The target is a bacterial protein of the BolA family of transcriptional regulators, perhaps a single domain of it. The site spans exposed strands, neighbouring helices and a loop near the C-terminus.

Target sequence: MTFGEIRERIERELGEGTKAHIEGMPGVTADHVQGLIVSPQFEGKTMIACHRMVMQLFNTEIASNELHAFTFKTFTPEQYEQQFQQISVPGKG

The binder is a nanobody, numbered sequentially along its chain rather than by an antibody scheme.

Starting design: EVQLQASGGGLVQAGGSLRLSCAASGRSISDRTVAWFRQAPGKEREFVTAIDLYLGSTSYTDSVKGRFTISRDNAKNTVYLEMNSLKPEDTAVYYCATGSKLLLFGNRWSLPLQYWGQGTQVTVSS

The predicted pose of the binder on its target:
């Protein structure tokens, strides 16, 4: 799967208002994927539940080993906004 | 790869305004975060503002809140920094930067800013 295909499936299937940033890991093959996913559908859910909601979209690709190294963070829009207000950049500590 | 060019600096009197541009080439920046930094003579480079171009979030250092505004024009692959009510303390070389990915560690994450533009000088006279 391409990174664009992964992003589009997440944004299409996880519900209205979902946005995802998907890219490769530096210095690793293209089948190692990292992501940041922001969705209203995560409200009120545990981190484990949010991860399951995302991973279940890729059951076929996980079973076929087409997607085997996918790590990501999940946020509600409010959680992401709060984190972005406290952004830490390289060279600051 | 992406190349950034910051422009629009100049000499302005205190209370004046400037608009800086950060034009990107090579790749679209529409799904990245772009940040502005500044470095005054004899000081360390400091964070000014950032925008997540995909999700729309913005962040500002306290000393510029209410005076500076970060914005974008995705069609031109360009980010802007509108600076109003300028003070002599805003005098610095201003840099824009972007990175390839958010780093995801525990309860903490940061922006890996690996692409930096050449700076543009802003001088605010009293």
């Amino acid at each position: 799967m391409t990174f664009g295909e992964i992003r589009e499936r997440i944004e299409r299937e996880l519900g209205e208002g979902t946005k995802a940033h998907i890219e490769g890991m530096p210095g690793v093959t293209a089948d190692h994927v990292q992501g940041l996913i922001v969705s209203p559908q995560f409200e009120g859910k545990t981190m484990i539940a949010c991860h399951r909601m995302v991973m279940q979209l890729f059951n076929t690709e996980i079973a076929s080993n087409e997607l085997h190294a996918f790590t990501f963070k999940t946020f509600t829009p409010e959680q992401y906004e709060q984190q972005f207000q406290q952004i830490s950049v390289p060279g600051k500590g | 790869e992406v190349q950034l060019q910051a422009s629009g600096g100049g000499l302005v009197q205190a209370g004046g305004s400037l608009r800086l541009s950060c034009a990107a080439s090579g790749r679209s920046i529409s799904d990245r975060t772009v940040a502005w930094f500044r470095q005054a003579p004899g000081k360390e480079r400091e964070f000014v503002t950032a925008i997540d171009l995909y999700l729309g979030s913005t962040s500002y250092t306290d000393s510029v809140k209410g005076r500076f505004t970060i914005s974008r024009d995705n069609a031109k692959n360009t980010v802007y920094l509108e600076m109003n009510s300028l003070k002599p303390e805003d005098t610095a070389v201003y840099y824009c930067a972007t990175g390839s990915k958010l780093l995801l560690f525990g309860n903490r994450w940061s922006l890996p800013l690996q692409y930096w533009g050449q700076g543009t000088q802003v001088t605010v006279s009293s």

Every structure and binding change here is a computer prediction, not an observation. Each variant is built on the best design so far, the incumbent, and compared with it. All mutations are in the binder.

Problem: Ser57 in CDR2 hydrogen-bonds to the target's Glu81 and rests against Phe84. Lys101 in CDR3 lies against the target's His21 and Gln34, its backbone bonding to Glu23. What do S57R and K101R do together?

Solution: The variant is a far poorer predicted binder, with no reliable placement on the target. Nearby glutamates might seem to invite arginine, but its bulk may not fit. Neither mutation can be blamed alone.

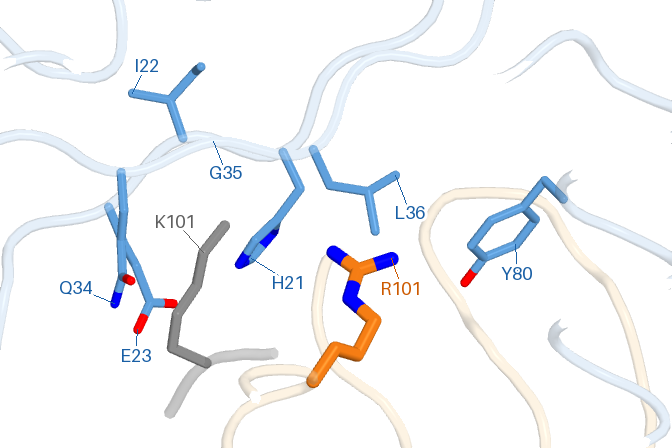
K101R laid onto the earlier pose, with the old side chain gray, the new one orange, and target residues including His21, Glu23 and Gln34 blue. In every panel, a dashed line is a polar contact in that particular model; the text goes by what most predictions agree on, which may be fewer bonds.

Problem: Ile51 in CDR2 only grazes the target's Phe84. What happens with I51S?

Solution: The model makes this variant more likely to bind, and it becomes the incumbent. Ser51 also just grazes Phe84, while the binder's Leu103 replaces its Phe47 against the target's Ile87. Any benefit is probably indirect, perhaps through how the loops settle.

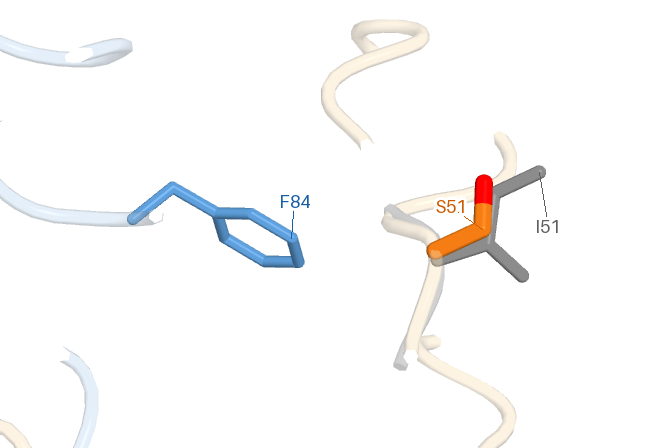
I51S beside the target's Phe84.

Problem: Asp52 in CDR2 hydrogen-bonds to the target's His21 and Tyr80 and lies against His21 and Phe84. How does D52L fare?

Solution: It is much less likely to bind, by the model, and no dependable pose emerges. Leucine is similar in size to aspartate but cannot accept hydrogen bonds, so it probably leaves those polar partners unsatisfied.

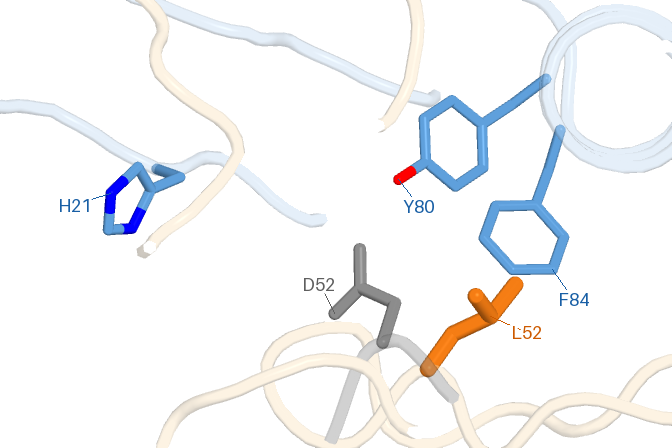
D52L with the target's His21, Tyr80 and Phe84.

Problem: In the incumbent, Lys101 touches the target's Glu23, and Leu104, also in CDR3, touches its Leu36. What follows from K101S with L104F?

Solution: The pair gives a better predicted binder and is carried forward. Ser101 sits against the target's His21 and bonds to Glu23 through its backbone. Phe104 reaches the target's Leu36, Lys73 and Phe75, and the binder's Leu111 gains Val89. The ring plausibly covers more nonpolar surface, though the two mutations share the credit.

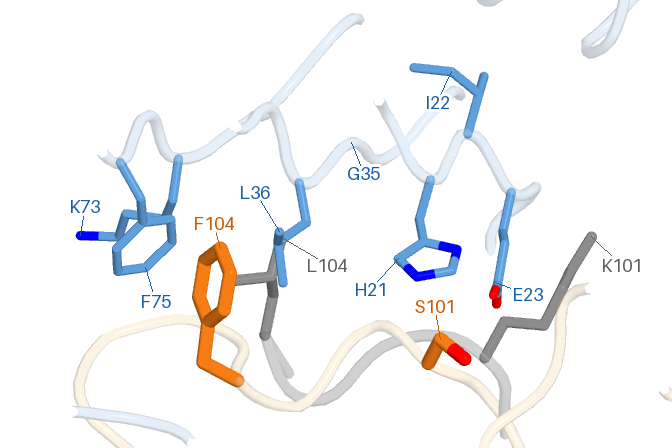
L104F and K101S with the target's His21, Glu23, Leu36, Lys73 and Phe75.

Problem: Tyr54 in CDR2 lies against the target's Arg7, Glu11, Lys19 and His21, hydrogen-bonding to Glu11 and, through its backbone, to Lys19. What does Y54L do?

Solution: The result is a much poorer predicted binder. Leu54 touches the target's Lys19, Ala20, His21, Leu36 and Tyr80 but makes neither bond, and the binder's Asp52 and Leu55 lose His21. Nonpolar packing apparently cannot replace tyrosine's reach to Glu11.

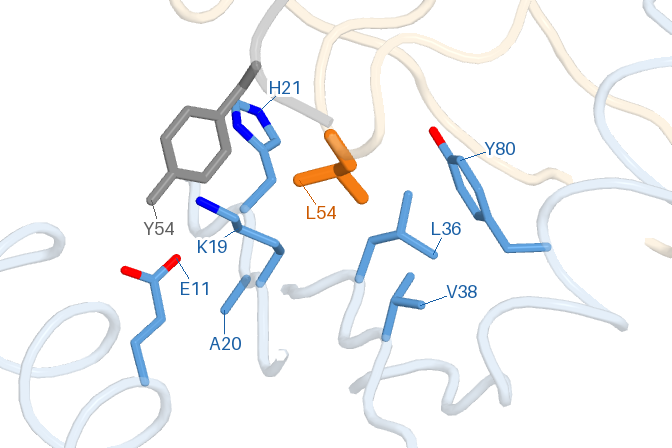
Y54L with the target's Glu11, Lys19, Ala20, His21, Leu36 and Tyr80.

Problem: Ser51 brushes the target's Phe84, and Phe105 in CDR3 rests on its Gln34. How do S51P and F105Y fare?

Solution: Binding becomes far less likely in the model, which cannot place the variant with confidence. Proline may distort the backbone just before the binder's Asp52, or the added hydroxyl may fit badly. The variant does not separate these possibilities.

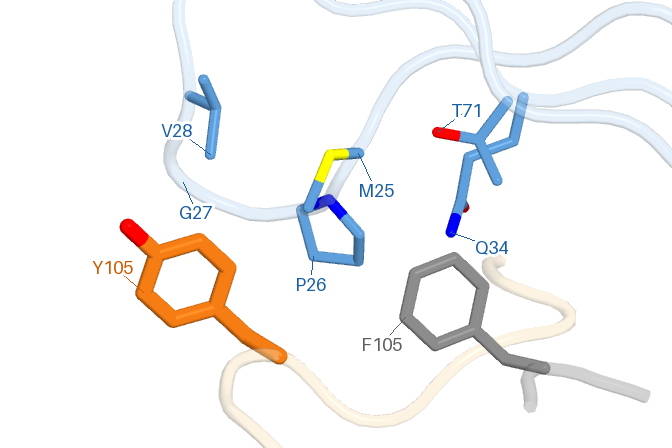
F105Y laid onto the earlier pose, near the target's Met25, Pro26, Gln34 and Thr71.

Problem: Phe104 sits against the target's Leu36, Lys73 and Phe75. What does adding a hydroxyl, F104Y, do?

Solution: The variant is about as likely to bind, by the model, so the incumbent stays. Yet Tyr104 holds no consistent contact, and the binder's Leu111 loses the target's Val89. The contacts do not explain why this costs so little.

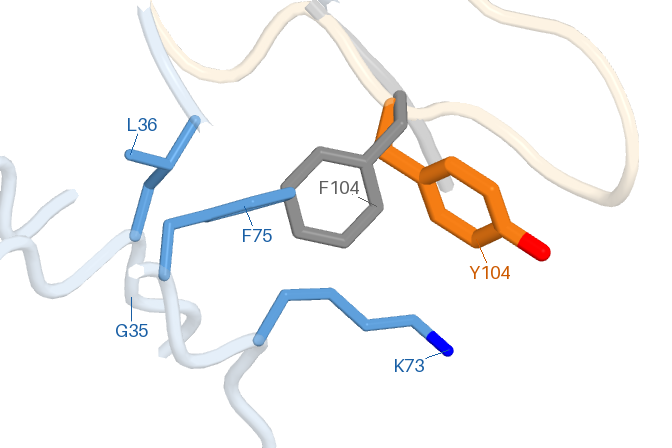
F104Y with the target's Leu36, Lys73 and Phe75.

Problem: Gly106 in CDR3 has no lasting contact with the target. What comes of G106S?

Solution: Predicted binding is essentially unchanged, and the mutation is not kept. Ser106 also stays clear of the target, and the loop seems to tolerate a small side chain here.

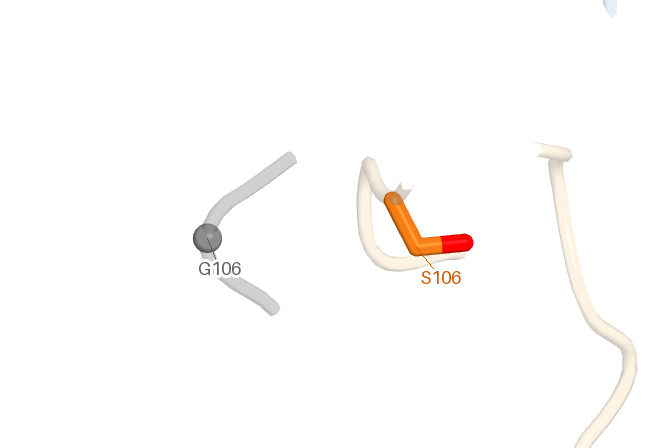
G106S with the old binder laid onto the new pose and no target residue close enough to draw.

Problem: Asp52 bonds to the target's His21 and Tyr80, while Leu111 in CDR3 covers its Ile87 and Val89. What about D52N with L111D?

Solution: This is a far poorer predicted binder, and its pose shifts. Asn52 only skims the target's Tyr80 and Phe84, Asp111 makes no stable contact, and the binder's Tyr54 loses its packing on Glu11 and His21 and its bond to Lys19. Asparagine turns one acceptor into a donor, and aspartate brings charge to a nonpolar patch. Either could be responsible.

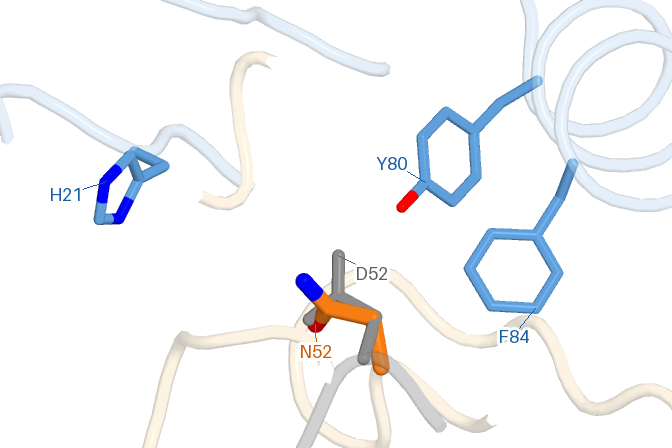
D52N with the target's His21, Tyr80 and Phe84.

Problem: Tyr54 bonds to the target's Glu11, Phe104 touches its Leu36, Lys73 and Phe75, and Trp109 in CDR3 lies on its Phe75, Gln83 and Ile87. What do Y54F, F104L and W109L do?

Solution: By the model, the variant is much less likely to bind, and its position is uncertain. It gives up the hydroxyl that reaches Glu11 and shrinks two aromatic side chains, so several losses may add up.

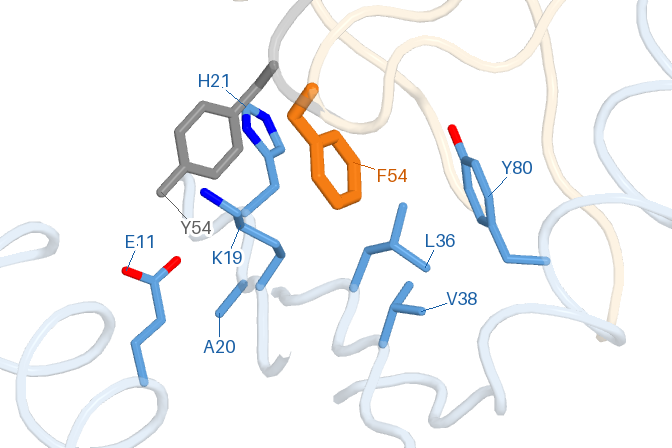
Y54F with the target's Glu11, Lys19, His21 and Tyr80.

Problem: In CDR2, Ala50 grazes the target's Phe84, Tyr54 bonds to its Glu11 and Lys19, and Leu55 touches its Lys19, His21 and Tyr80. How do A50T, Y54F and L55P fare?

Solution: They make a far poorer predicted binder, without a trustworthy pose. The hydroxyl is missing again, and proline may bend the loop while removing leucine's packing. No single cause is isolated.

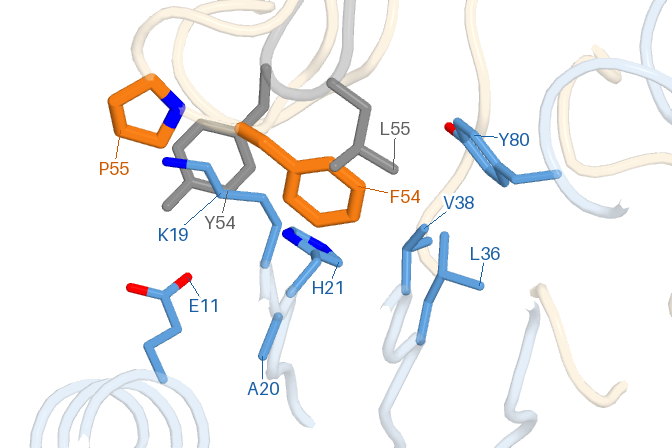
Y54F and L55P with the target's Glu11, Lys19, His21, Val38 and Tyr80.

Problem: Asp52 bonds to the target's His21 and Tyr80. Leu102 in CDR3 nestles among its His21, Glu23, Gln34, Gly35 and Leu36. What happens with D52E and L102F?

Solution: The modelled chance of binding falls sharply, and no clear pose is found. Both mutations keep the general chemistry but add size, which suggests that space around the target's His21 is tight for at least one.

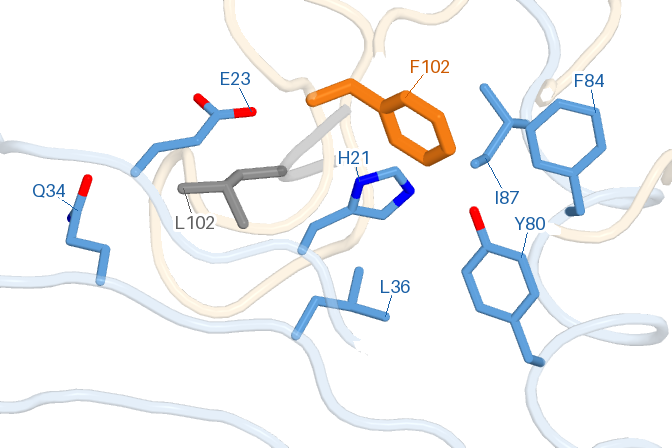
L102F laid onto the earlier pose, among the target's His21, Glu23, Gln34 and Leu36.

Problem: Asp52 also lies against the target's Phe84, beside its bonding partners His21 and Tyr80. What does D52P do alone?

Solution: It yields a much poorer predicted binder that the model cannot reliably position. Proline restricts the backbone and, like leucine, has no side-chain acceptor. Both single substitutions point to the value of aspartate's hydrogen bonds.

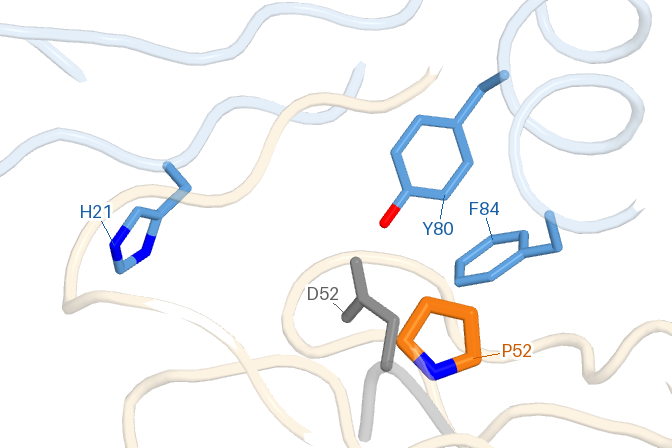
D52P with the target's His21, Tyr80 and Phe84.

Problem: Tyr54 bonds to the target's Glu11 and Lys19, and Trp109 covers its Phe75, Gln83 and Ile87. What follows from Y54F with W109N?

Solution: The variant is far less likely to bind, by the model. Phe54 keeps the backbone bond to the target's Lys19 but leaves Glu11 for Ala20, Leu36 and Tyr80, and the binder's Asp52 and Leu55 lose His21. Asn109 only brushes the target's Gln86, Ile87 and Ser88. The resemblance to Y54L implicates the missing hydroxyl, though it does not clear W109N.

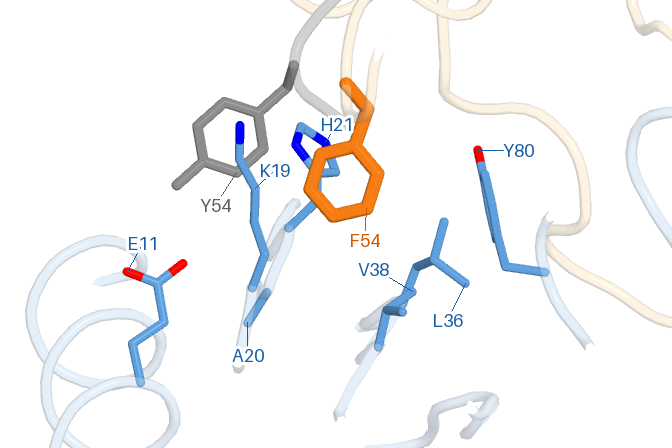
Y54F with the target's Glu11, Lys19, Ala20, His21, Leu36 and Tyr80.

Problem: Asp52 bonds to the target's His21 and Tyr80, Ser59 in CDR2 touches its Phe84 and Gln85, and Phe104 meets its Leu36, Lys73 and Phe75. What do D52S, S59N and F104Y do?

Solution: A much poorer predicted binder results, with no settled pose. F104Y alone is neutral, and every variant replacing Asp52 has fared badly, so suspicion falls on serine being too short to bridge its partners. S59N is not tested separately.

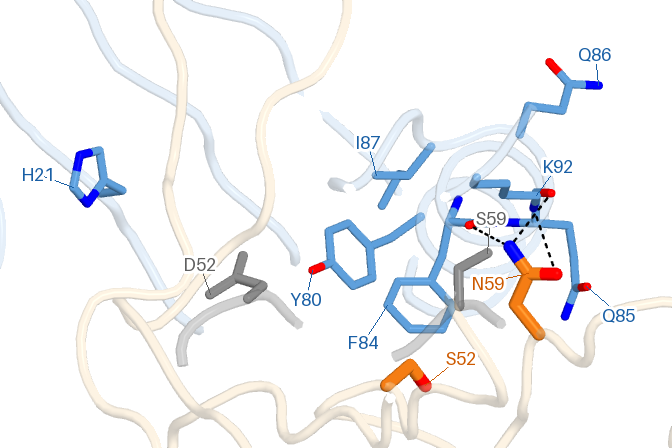
S59N and D52S with the target's His21, Tyr80, Phe84 and Gln85.

Problem: Ala50 skims the target's Phe84, Leu102 fits between its His21 and Leu36, and Phe104 touches its Leu36, Lys73 and Phe75. How do A50R, L102F and F104Y fare?

Solution: The model rates binding far less likely and offers no convincing placement. Since F104Y is tolerated alone, crowding by Arg50 or Phe102 is the likelier cause.

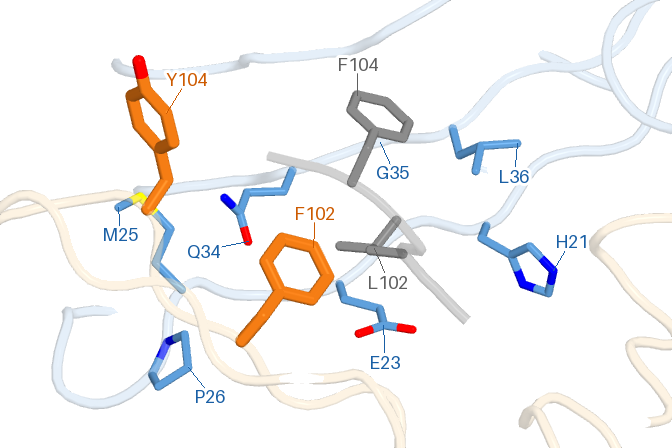
L102F and F104Y laid onto the earlier pose, near the target's His21, Glu23, Gln34 and Leu36.

Problem: Ser59 touches the target's Phe84 and Gln85, Phe105 its Gln34, and Trp109 its Phe75, Gln83 and Ile87. What happens with S59N, F105L and W109N?

Solution: This variant is a better predicted binder and becomes the incumbent. Asn59 hydrogen-bonds to the backbone of the target's Phe84 and Gln85, Leu105 touches Gln34, Phe72 and Lys73, and Asn109 pairs backbone to backbone with Ser88.

The binder's Phe104 trades packing on the target's Lys73 for a backbone bond to it and gains Tyr80 and Gln83, while Ser101 loses its bond to Glu23. Smaller neighbours may let Phe104 settle where tryptophan lay, but the gain belongs to the three mutations together.

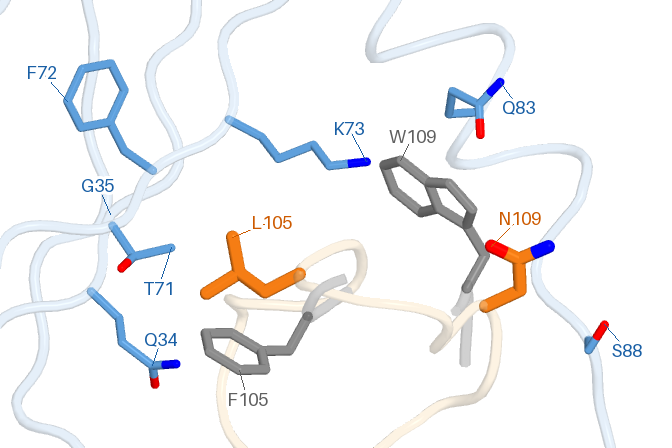
W109N and F105L with the target's Gln34, Phe72, Lys73, Gln83 and Ser88.

Problem: In this incumbent, Tyr54 bonds to the target's Glu11 and Lys19 and lies against His21. What does Y54L do in this setting?

Solution: It again gives a far poorer predicted binder. Leu54 touches only the target's Ala20 and His21. The binder's Asp31 gains His21, but its Asp52 and Leu55 lose it. Tyrosine's bond to Glu11 probably helps hold the surrounding loop in place.

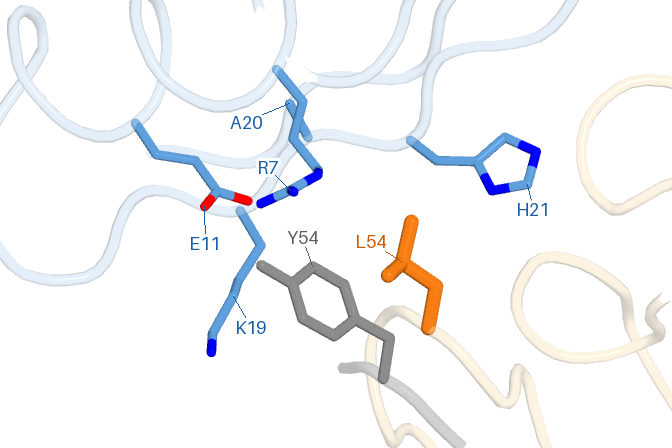
Y54L with the target's Arg7, Glu11, Lys19, Ala20 and His21.

The best design overall carries I51S, S59N, K101S, L104F, F105L and W109N. It is a far better predicted binder than the start, with moderate confidence in its modelled interface.

Final design: EVQLQASGGGLVQAGGSLRLSCAASGRSISDRTVAWFRQAPGKEREFVTASDLYLGSTNYTDSVKGRFTISRDNAKNTVYLEMNSLKPEDTAVYYCATGSSLLFLGNRNSLPLQYWGQGTQVTVSS

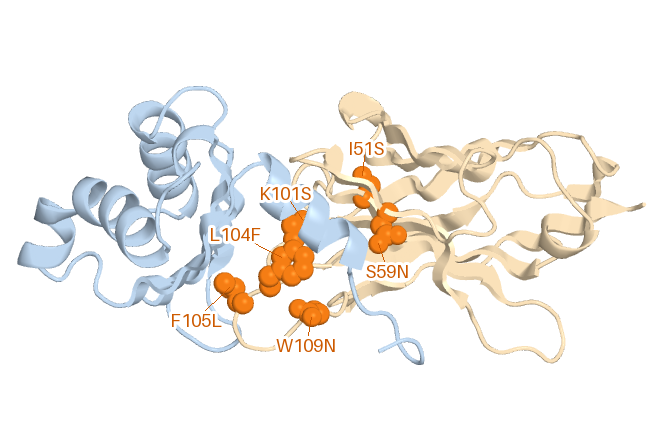
The final complex, with the target pale blue, the binder pale orange, and side chains that differ from the start as orange spheres.

The predictions favor a precise polar anchor in CDR2: Asp52 bonding to the target's His21 and Tyr80, and Tyr54 reaching its Glu11. Around this anchor, the binder's Leu55 covers the target's Val38 and Tyr80, Ser57 bonds to Glu81, and Asn59 meets the backbone of Phe84 and Gln85.

In CDR3 they favor nonpolar side chains of fitting size: Leu102 between the target's His21 and Leu36, Leu103 and Leu111 on Ile87, Phe104 near Phe75 and Tyr80, and Leu105 by Phe72. Serine suits binder position 51 and, on evidence from combined mutations, serine suits 101 and asparagine 109.

Above all, the predictions argue against replacing Asp52 or Tyr54. Less certainly, they disfavor proline in CDR2, added bulk at binder positions 50, 57, 101 and 102, and charge at 111.